# Interface mutations in an antibody Fv against a NifX-family protein

## The starting design

The starting design is an antibody Fv modelled against a bacterial NifX-family protein, a predicted Fe-Mo cluster-binding protein. All structures and outcomes described here are computed, and none comes from an experiment.

Target sequence: MKIAISTSGTTLEADLDKRFGRAEKFVIYDLEKDTFEVIDNTQNLNLPQGAGIQAGKTIAGSGAGAIITGHVGPKAYTTLNSADIDIYFAEGGTIKSLVEDFKNNKLTKAEGPDKEGHWS

Starting Fv: VH: QVQLVQSGAEVKKPGASVKVSCKASGYTFGSNKLNWMRQAPGQGLEWMGWIVMDFGVQTYADKFQGRVTFTLDTSISTAYMELSRLRSDDTAVYYCARLRLTSSTVESYWGQGTLVTVSS VL: DVVMTQSPLSLPVTLGQPASISCRSSQSLLYYGGNNYLHWYLQKPGQSPQLLIYLASNRASGVPDRFSGSGSGTDFTLKISRVEAEDVGVYYCMQYDSSSLTFGQGTKLEIK

This is the structural model for those sequences.
Amino acid sequence: MKIAISTSGTTLEADLDKRFGRAEKFVIYDLEKDTFEVIDNTQNLNLPQGAGIQAGKTIAGSGAGAIITGHVGPKAYTTLNSADIDIYFAEGGTIKSLVEDFKNNKLTKAEGPDKEGHWS
Amino acid sequence: QVQLVQSGAEVKKPGASVKVSCKASGYTFGSNKLNWMRQAPGQGLEWMGWIVMDFGVQTYADKFQGRVTFTLDTSISTAYMELSRLRSDDTAVYYCARLRLTSSTVESYWGQGTLVTVSS
Amino acid sequence: DVVMTQSPLSLPVTLGQPASISCRSSQSLLYYGGNNYLHWYLQKPGQSPQLLIYLASNRASGVPDRFSGSGSGTDFTLKISRVEAEDVGVYYCMQYDSSSLTFGQGTKLEIK
């Protein structure tokens, strides 16, 4: 399984970027091989809208089955869900620490389209 | 319920191409990822890759990279698999399937299969 | 890539007797949340594959309770407590982790 993590850096010591669609980069970590690649997302940062949709398509194209990020808007959520990409929220940490948190079931999985902190 | 209806059987010569269609109907929430498989006569099932029906991002299995193309016509909810430079060992039944098998979602819908025969 | 290995490949069984099919994965299928992403399918003659067991041990809707799945990590087993004539076909284990999909070779179950 491959997982994606939003970041501004290029190494496993880089920090999480909590923005999804406007993150500069994504790390694609291969859990089977313990290797990673970095995908550039900087072309999408200047989009007036739709950055989350384009980032979602980028993650789908990477073959990742999950994304670790801090926030995902409704349109980005729909794009990721259409590609069977599970969404996990994190408040911070390094890429390396987040990979370990994912392996150890310490991250909160997004449960539906109402993720902006709405009280029921 | 989801139904997947495939195009009819085809007979091709070596070196030709074949294009198999898979029309989705019925209502479902969840995955829009469509898998393609094939099965040679008397042999096991073989995965060819998948496409996301909403926006056409695809992954191909290594064996088929460079010979297979997945495309969409979203206006009629139809996906296509095209296999080029056909050989006699491409003779198989080709399947499309919508699969999502998680603790919260169990979807397993298969097309009826399309026999493609490659003979001189 | 994950390699799935089934045994036996041919399984002749006397009607009413138990049957057991083994599946081994080249890599652990025990993922986040404690689930094993290993599934079992039956392909009856002339039909598309149908889901029997998902996540190693859960029966799909409408599957009789004589079918059971067990195992974790790399080693998995499908059991049929008493084989019936309708159980004839080819059984496949399948790993599916959202990134890629791999079938075992298949086990052909026949009544002898």
């Amino acid at each position: 399984m491959k997982i994606a993590i939003s970041t501004s850096g290029t190494t496993l010591e880089a920090d999480l970027d909590k923005r999804f669609g406007r993150a500069e980069k994504f790390v694609i970590y291969d859990l089977e091989k313990d290797t990673f690649e970095v995908i550039d997302n900087t072309q999408n940062l200047n989009l007036p809208q739709g950055a989350g949709i384009q980032a979602g398509k980028t993650i789908a194209g990477s073959g990742a089955g999950a994304i670790i990020t801090g926030h995902v808007g409704p349109k980005a959520y729909t794009t990721l869900n259409s590609a069977d990409i599970d969404i996990y929220f994190a408040e911070g940490g390094t890429i390396k620490s987040l990979v370990e948190d994912f392996k150890n079931n310490k991250l909160t999985k997004a449960e539906g389209p109402d993720k902006e902190g709405h009280w029921s | 319920q989801v139904q997947l209806v495939q195009s009819g059987a085809e007979v091709k010569k070596p070196g030709a191409s074949v294009k198999v269609s898979c029309k989705a109907s019925g209502y479902t929430f969840g995955s829009n990822k469509l898998n393609w498989m094939r099965q040679a006569p008397g042999q096991g099932l073989e995965w060819m890759g998948w496409i996301v029906m909403d926006f056409g991002v695809q992954t191909y299995a290594d064996k088929f990279q460079g010979r297979v193309t997945f495309t969409l016509d979203t206006s009629i909810s139809t996906a296509y698999m095209e296999l080029s430079r056909l050989r006699s060992d491409d003779t198989a039944v080709y399947y499309c399937a919508r699969l999502r098998l998680t603790s919260s979602t169990v979807e397993s819908y298969w097309g009826q299969g399309t026999l493609v025969t490659v003979s001189s | 890539d994950v390699v799935m290995t089934q045994s036996p490949l041919s399984l002749p069984v006397t009607l009413g007797q138990p049957a057991s099919i083994s599946c081994r994965s080249s890599q652990s299928l025990l993922y986040y949340g404690g689930n094993n992403y290993l599934h079992w399918y039956l392909q009856k003659p002339g039909q598309s594959p149908q889901l029997l067991i998902y996540l190693a041990s859960n029966r799909a809707s409408g599957v009789p309770d004589r079918f059971s799945g067990s195992g974790s990590g790399t080693d998995f087993t499908l059991k049929i407590s008493r084989v019936e004539a309708e159980d004839v076909g080819v059984y496949y284990c399948m790993q599916y982790d959202s990134s890629s999909l791999t079938f075992g070779q298949g086990t052909k179950l026949e009544i002898k």

Residues are numbered sequentially along each chain, not by an antibody scheme. Heavy-chain S31, N32 and K33 in CDR-H1 hydrogen-bond to the target segment S82–D84. In CDR-H2, heavy-chain V52 and D54 meet the same segment, while F55 and V57 rest against target A60. Heavy-chain R100 in CDR-H3 forms salt bridges with target D84 and D86.

Light-chain Q27 lies against target E32, and light-chain Y32 against target Y88 and F102. In CDR-L3, light-chain D97 and S99 hydrogen-bond to the backbone of target M1 and G63, respectively. Each mutant is compared with the parent, meaning the best design so far.

## The light-chain loops

Light-chain Q27K is predicted to be deleterious. The parent glutamine contacts target E32, so a lysine might seem well placed for a salt bridge, but the mutant cannot be reliably positioned on the target. The contacts do not explain the loss.

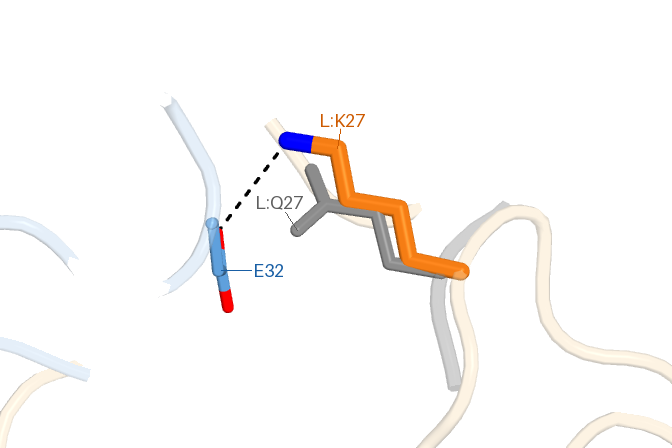
Light-chain Q27K beside target E32, with the old side chain in gray, the new one in orange and target residues in blue. Throughout, dashed lines are the polar contacts of just the one model drawn; the text goes by what most predictions agree on, which may be fewer bonds.

Light-chain Y32R is predicted to be neutral and is not retained. Arginine preserves the tyrosine's contacts with target Y88 and F102, reaches M1, forms a salt bridge with D86 and adds hydrogen bonds involving G65 and N105. Elsewhere, heavy-chain D54 loses its packing against target S82. The cost of desolvating a charge may offset the new polar interactions.

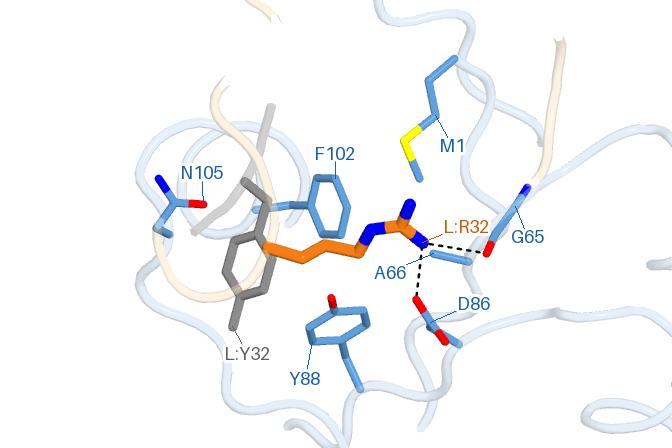
Light-chain Y32R among target M1, G65, D86, Y88, F102 and N105.

The light-chain mutation D97I is expected to help, and this mutant becomes the parent. The aspartate hydrogen-bonds to the backbone of target M1 but sits near target E32, another negative charge. Isoleucine gives up that bond and stays against M1. Relief of repulsion and a nonpolar partner for methionine plausibly outweigh the losses, which also include the light-chain S99 bond to target G63 and heavy-chain D54 packing against target S82.

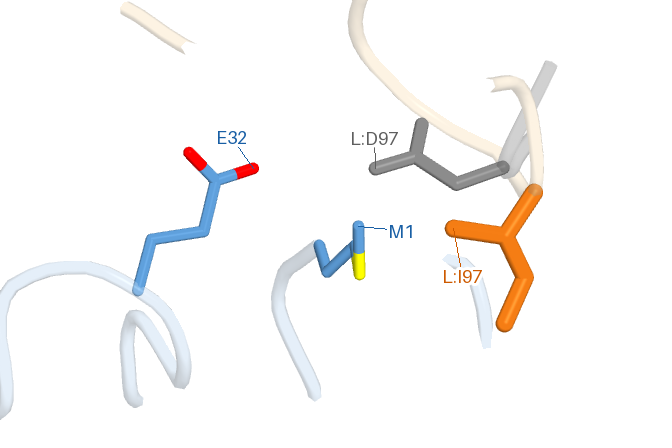
Light-chain D97I with target M1 and E32.

## The surfaces around target A60 and M1

Heavy-chain V57E combined with light-chain Q27R/I97F is predicted to be strongly deleterious. In the parent, these positions contact target A60, E32 and M1, respectively, whereas the mutant has no dependable binding geometry. A carboxylate against alanine is a plausible liability, but the effects of the individual mutations cannot be separated.

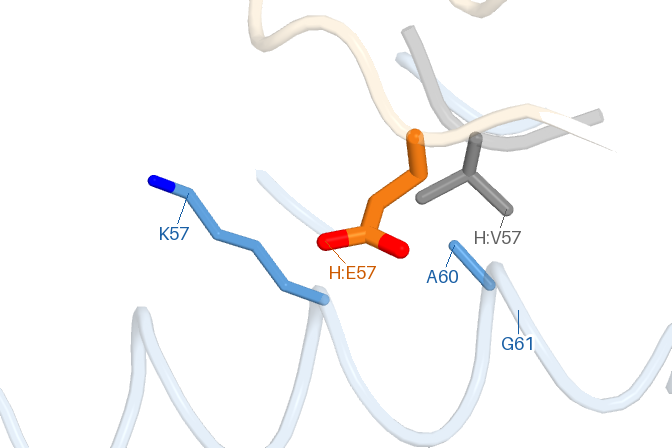
Heavy-chain V57E near target K57, A60 and G61.

On its own, heavy-chain V57H is expected to hurt severely. Valine offers target A60 a compact nonpolar surface, and with histidine the placement of the Fv becomes uncertain. This spot on the target helix probably accommodates larger, more polar side chains poorly, which would also fit the preceding mutant.

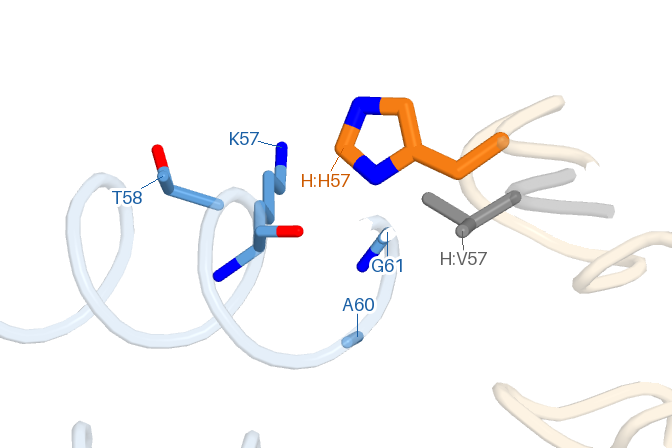
Heavy-chain V57H with target K57, T58, A60 and G61.

For light-chain Y31L, the predicted effect is deleterious. Both side chains contact target M1, and the mutant even gains a backbone hydrogen bond between heavy-chain K33 and target S82, along with contact between heavy-chain V57 and target K57. These changes do not account for the result, although the tyrosine ring or hydroxyl may offer something that leucine cannot.

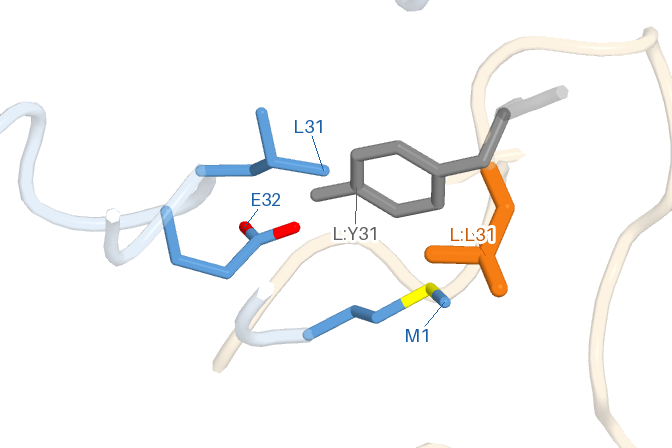
Light-chain Y31L beside target M1, L31 and E32.

## CDR-H3 and the surrounding loops

Heavy-chain W50Q/R100K together with light-chain G33T is expected to hurt greatly. In the parent, heavy-chain W50 grazes target A60, and the backbone of light-chain G33 hydrogen-bonds to target N105. Heavy-chain R100 pairs with target D84 and D86, despite the nearby positive charge of target K109. No trustworthy complex emerges for the mutant, and no single mutation can be blamed.

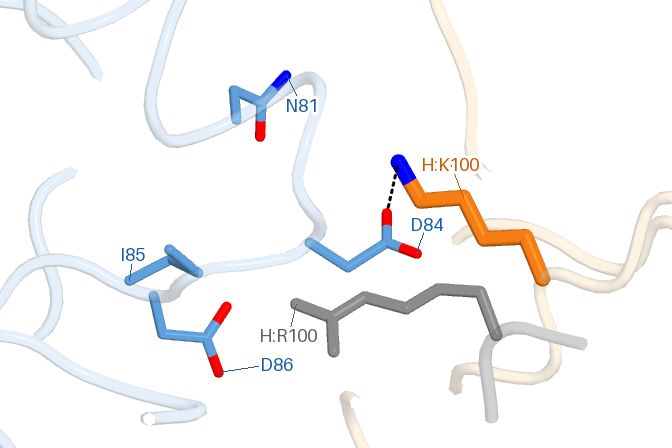
Heavy-chain R100K with target N81, D84, I85 and D86.

Light-chain I97P is predicted to be highly deleterious. Isoleucine rests against target M1, but the proline mutant is too uncertainly placed for contacts to be assigned. Proline restricts the backbone and lacks an amide hydrogen, so it may distort CDR-L3 even though it is also nonpolar.

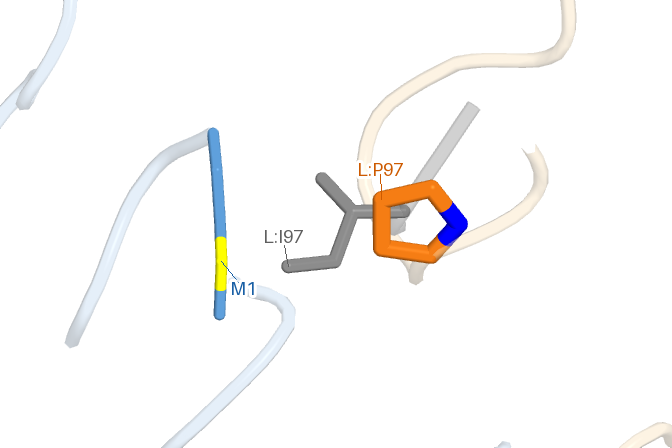
Light-chain I97P next to target M1.

The heavy-chain mutation R100Y is expected to hurt. Tyrosine still touches target D84 and hydrogen-bonds to D86, but the salt bridges to these aspartates disappear, as does the bond to the D84 backbone. Charge pairing with this acidic patch appears to be worth more than relief from repulsion by target K109.

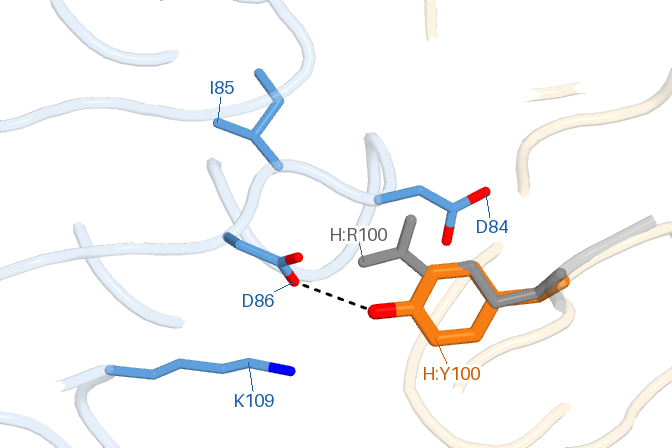
Heavy-chain R100Y among target D84, I85, D86 and K109.

Light-chain Q27Y is expected to make little difference, so the parent keeps its glutamine. Tyrosine lies against target E32 as glutamine does, with no new interaction. The position thus seems to tolerate quite different uncharged side chains better than it tolerates lysine.

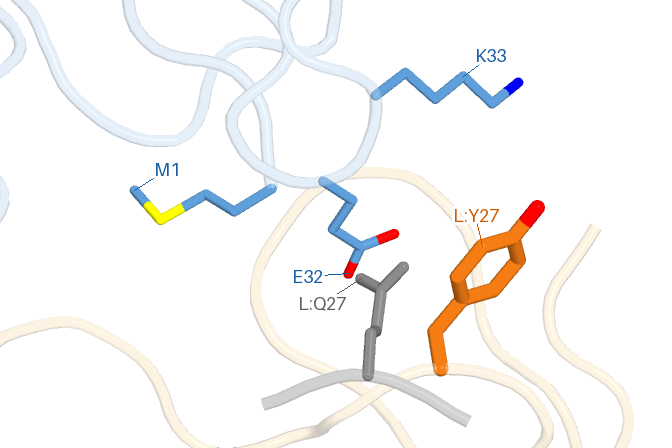
Light-chain Q27Y near target M1, E32 and K33.

## CDR-H2

A strongly deleterious effect is predicted for heavy-chain V52N. The valine sits against target A83, and the asparagine mutant yields no convincing arrangement of the complex. The side chains are similar in size, which points to polarity as the likely problem: an amide needs hydrogen-bond partners that an alanine methyl group cannot supply.

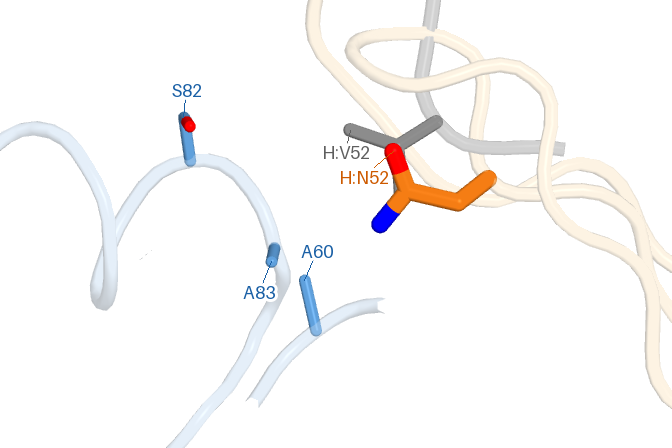
Heavy-chain V52N with target A60, S82 and A83.

Heavy-chain T59Q is predicted to be beneficial and joins light-chain D97I in the parent. Neither threonine nor glutamine touches the target consistently, so direct contacts leave the gain unexplained. An indirect effect on the conformation of CDR-H2 is possible.

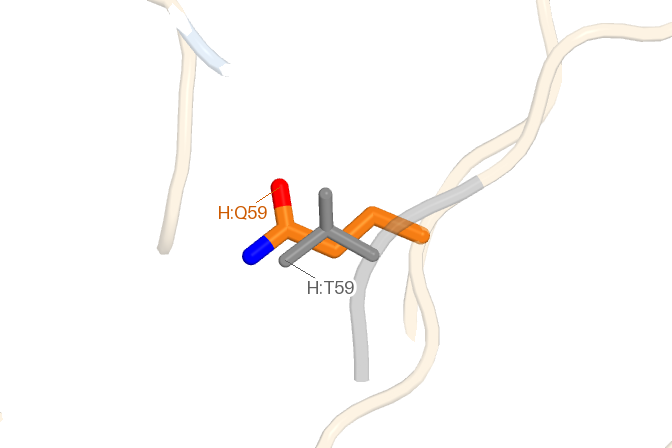
Heavy-chain T59Q, with no target residue close enough to be drawn.

## CDR-H3 and the light-chain contacts

Heavy-chain R100H is predicted to be deleterious. Histidine remains against target D84 but forms no salt bridge with D84 or D86, and a new hydrogen bond from heavy-chain Q59 to the backbone of target G61 does not compensate. Histidine is shorter than arginine and mostly uncharged at neutral pH. As with tyrosine, the result suggests that this site needs a long, positively charged side chain.

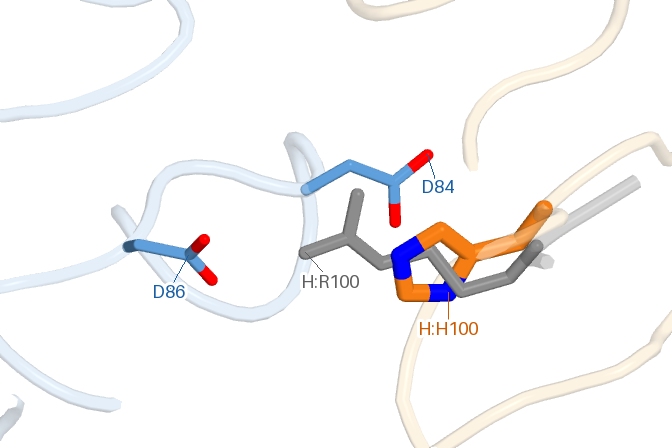
Heavy-chain R100H beside target D84 and D86.

Heavy-chain S104D with light-chain Y32R/G33P is expected to help, and all three mutations pass into the parent. Where heavy-chain S104 only brushes target K109, aspartate forms a salt bridge. Light-chain Y32 contacts target F102, whereas arginine lies against Y88, F102 and N105 and hydrogen-bonds to each, in the case of F102 through the backbone. Light-chain P33 replaces a marginal glycine contact with a backbone hydrogen bond to target N105, perhaps while stiffening the loop.

Elsewhere, light-chain S98 gains a hydrogen bond to the backbone of target G65, and heavy-chain R100 loses its salt bridge with target D84. Light-chain Y32R alone is neutral in the starting design, and the gain here can be credited only to the combination.

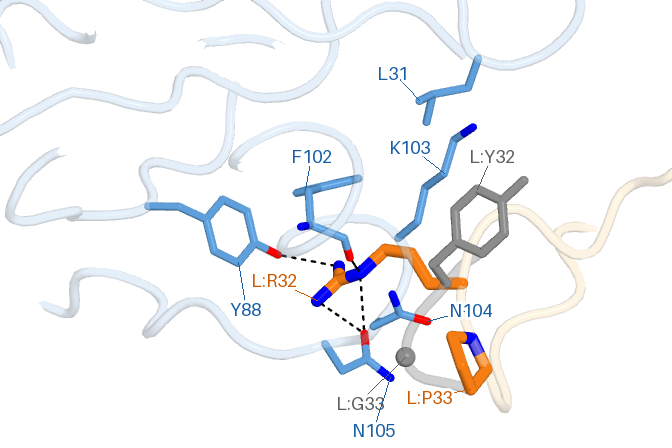
Light-chain Y32R/G33P with target Y88, F102, K103, N104 and N105.

Light-chain S98F is expected to hurt substantially. Phenylalanine leans against target G65 but cannot make the serine's hydrogen bond to its backbone. A bulky ring probably suits this target loop less well than a small hydroxyl does, and the return of the salt bridge between heavy-chain R100 and target D84 does not rescue the mutant.

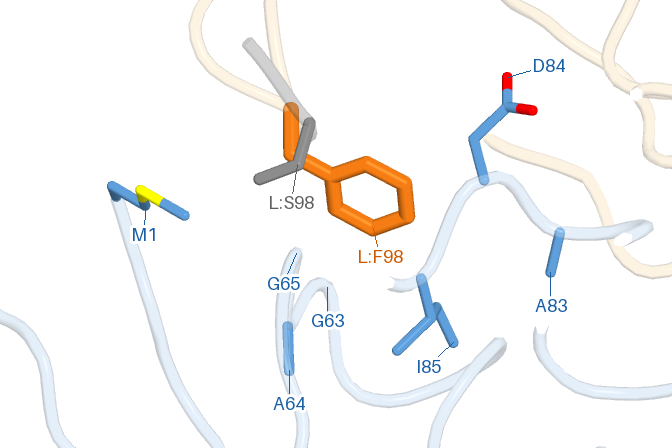
Light-chain S98F near target M1, G63, A64, G65 and D84.

Light-chain P33Y is predicted to be strongly deleterious. Tyrosine contacts target N105 and hydrogen-bonds to the backbone of target L107, and heavy-chain R100 again pairs with target D84. However, the proline's backbone bond to target N105 is lost, together with light-chain R32 packing against N105 and the light-chain S98 bond to target G65. The spread of these losses suggests that the light-chain loops shift on the target.

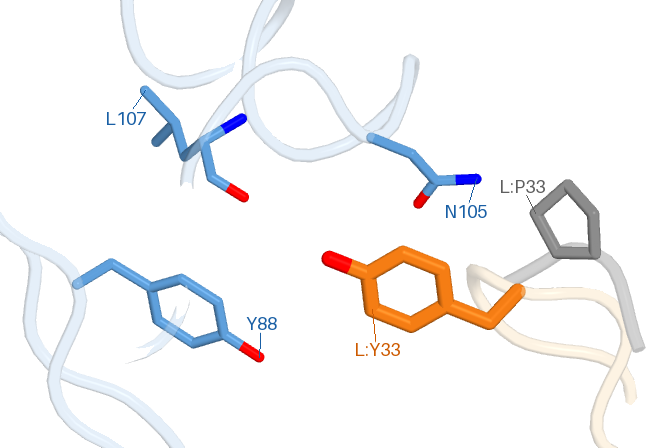
Light-chain P33Y with target Y88, N105 and L107, with the old binder superimposed on the new pose.

## The interface as a whole

The best design carries heavy-chain T59Q/S104D and light-chain Y32R/G33P/D97I. It is predicted to be far better than the starting design, and its interface is modelled with confidence.

Final Fv: VH: QVQLVQSGAEVKKPGASVKVSCKASGYTFGSNKLNWMRQAPGQGLEWMGWIVMDFGVQQYADKFQGRVTFTLDTSISTAYMELSRLRSDDTAVYYCARLRLTSDTVESYWGQGTLVTVSS VL: DVVMTQSPLSLPVTLGQPASISCRSSQSLLYRPGNNYLHWYLQKPGQSPQLLIYLASNRASGVPDRFSGSGSGTDFTLKISRVEAEDVGVYYCMQYISSSLTFGQGTKLEIK

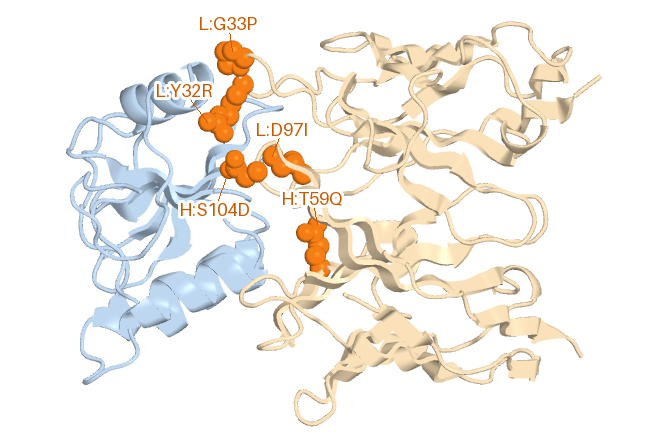
The whole final complex, with the target in pale blue, the binder in pale orange and side chains that differ from the start as orange spheres.

On the heavy-chain side, the predictions favor compact nonpolar residues at positions 52 and 57, facing target A83 and A60. Heavy-chain N32, D54 and F55 also contact this region, but their importance is untested. In CDR-H3, complementary charge is preferred: heavy-chain R100 pairs with target D86, alongside the unmutated heavy-chain R98 with target D84. Glutamine is favored at heavy-chain position 59, for no evident structural reason.

On the light-chain side, the predictions favor isoleucine at position 97 against target M1, tyrosine at 31 beside target M1 and E32, and a small hydrogen-bond donor at 98 for the backbone of target G65. Light-chain R32 and P33, around target Y88, F102 and N105, are favored as a set with heavy-chain D104, which faces target K109.

The predictions argue against polar replacements for the heavy-chain valines at 52 and 57, and against loss of the charge at heavy-chain position 100. They also disfavor light-chain lysine at 27, proline at 97, and large aromatic residues at 33 or 98. Added contacts or an opposite charge nearby do not by themselves ensure better predicted binding.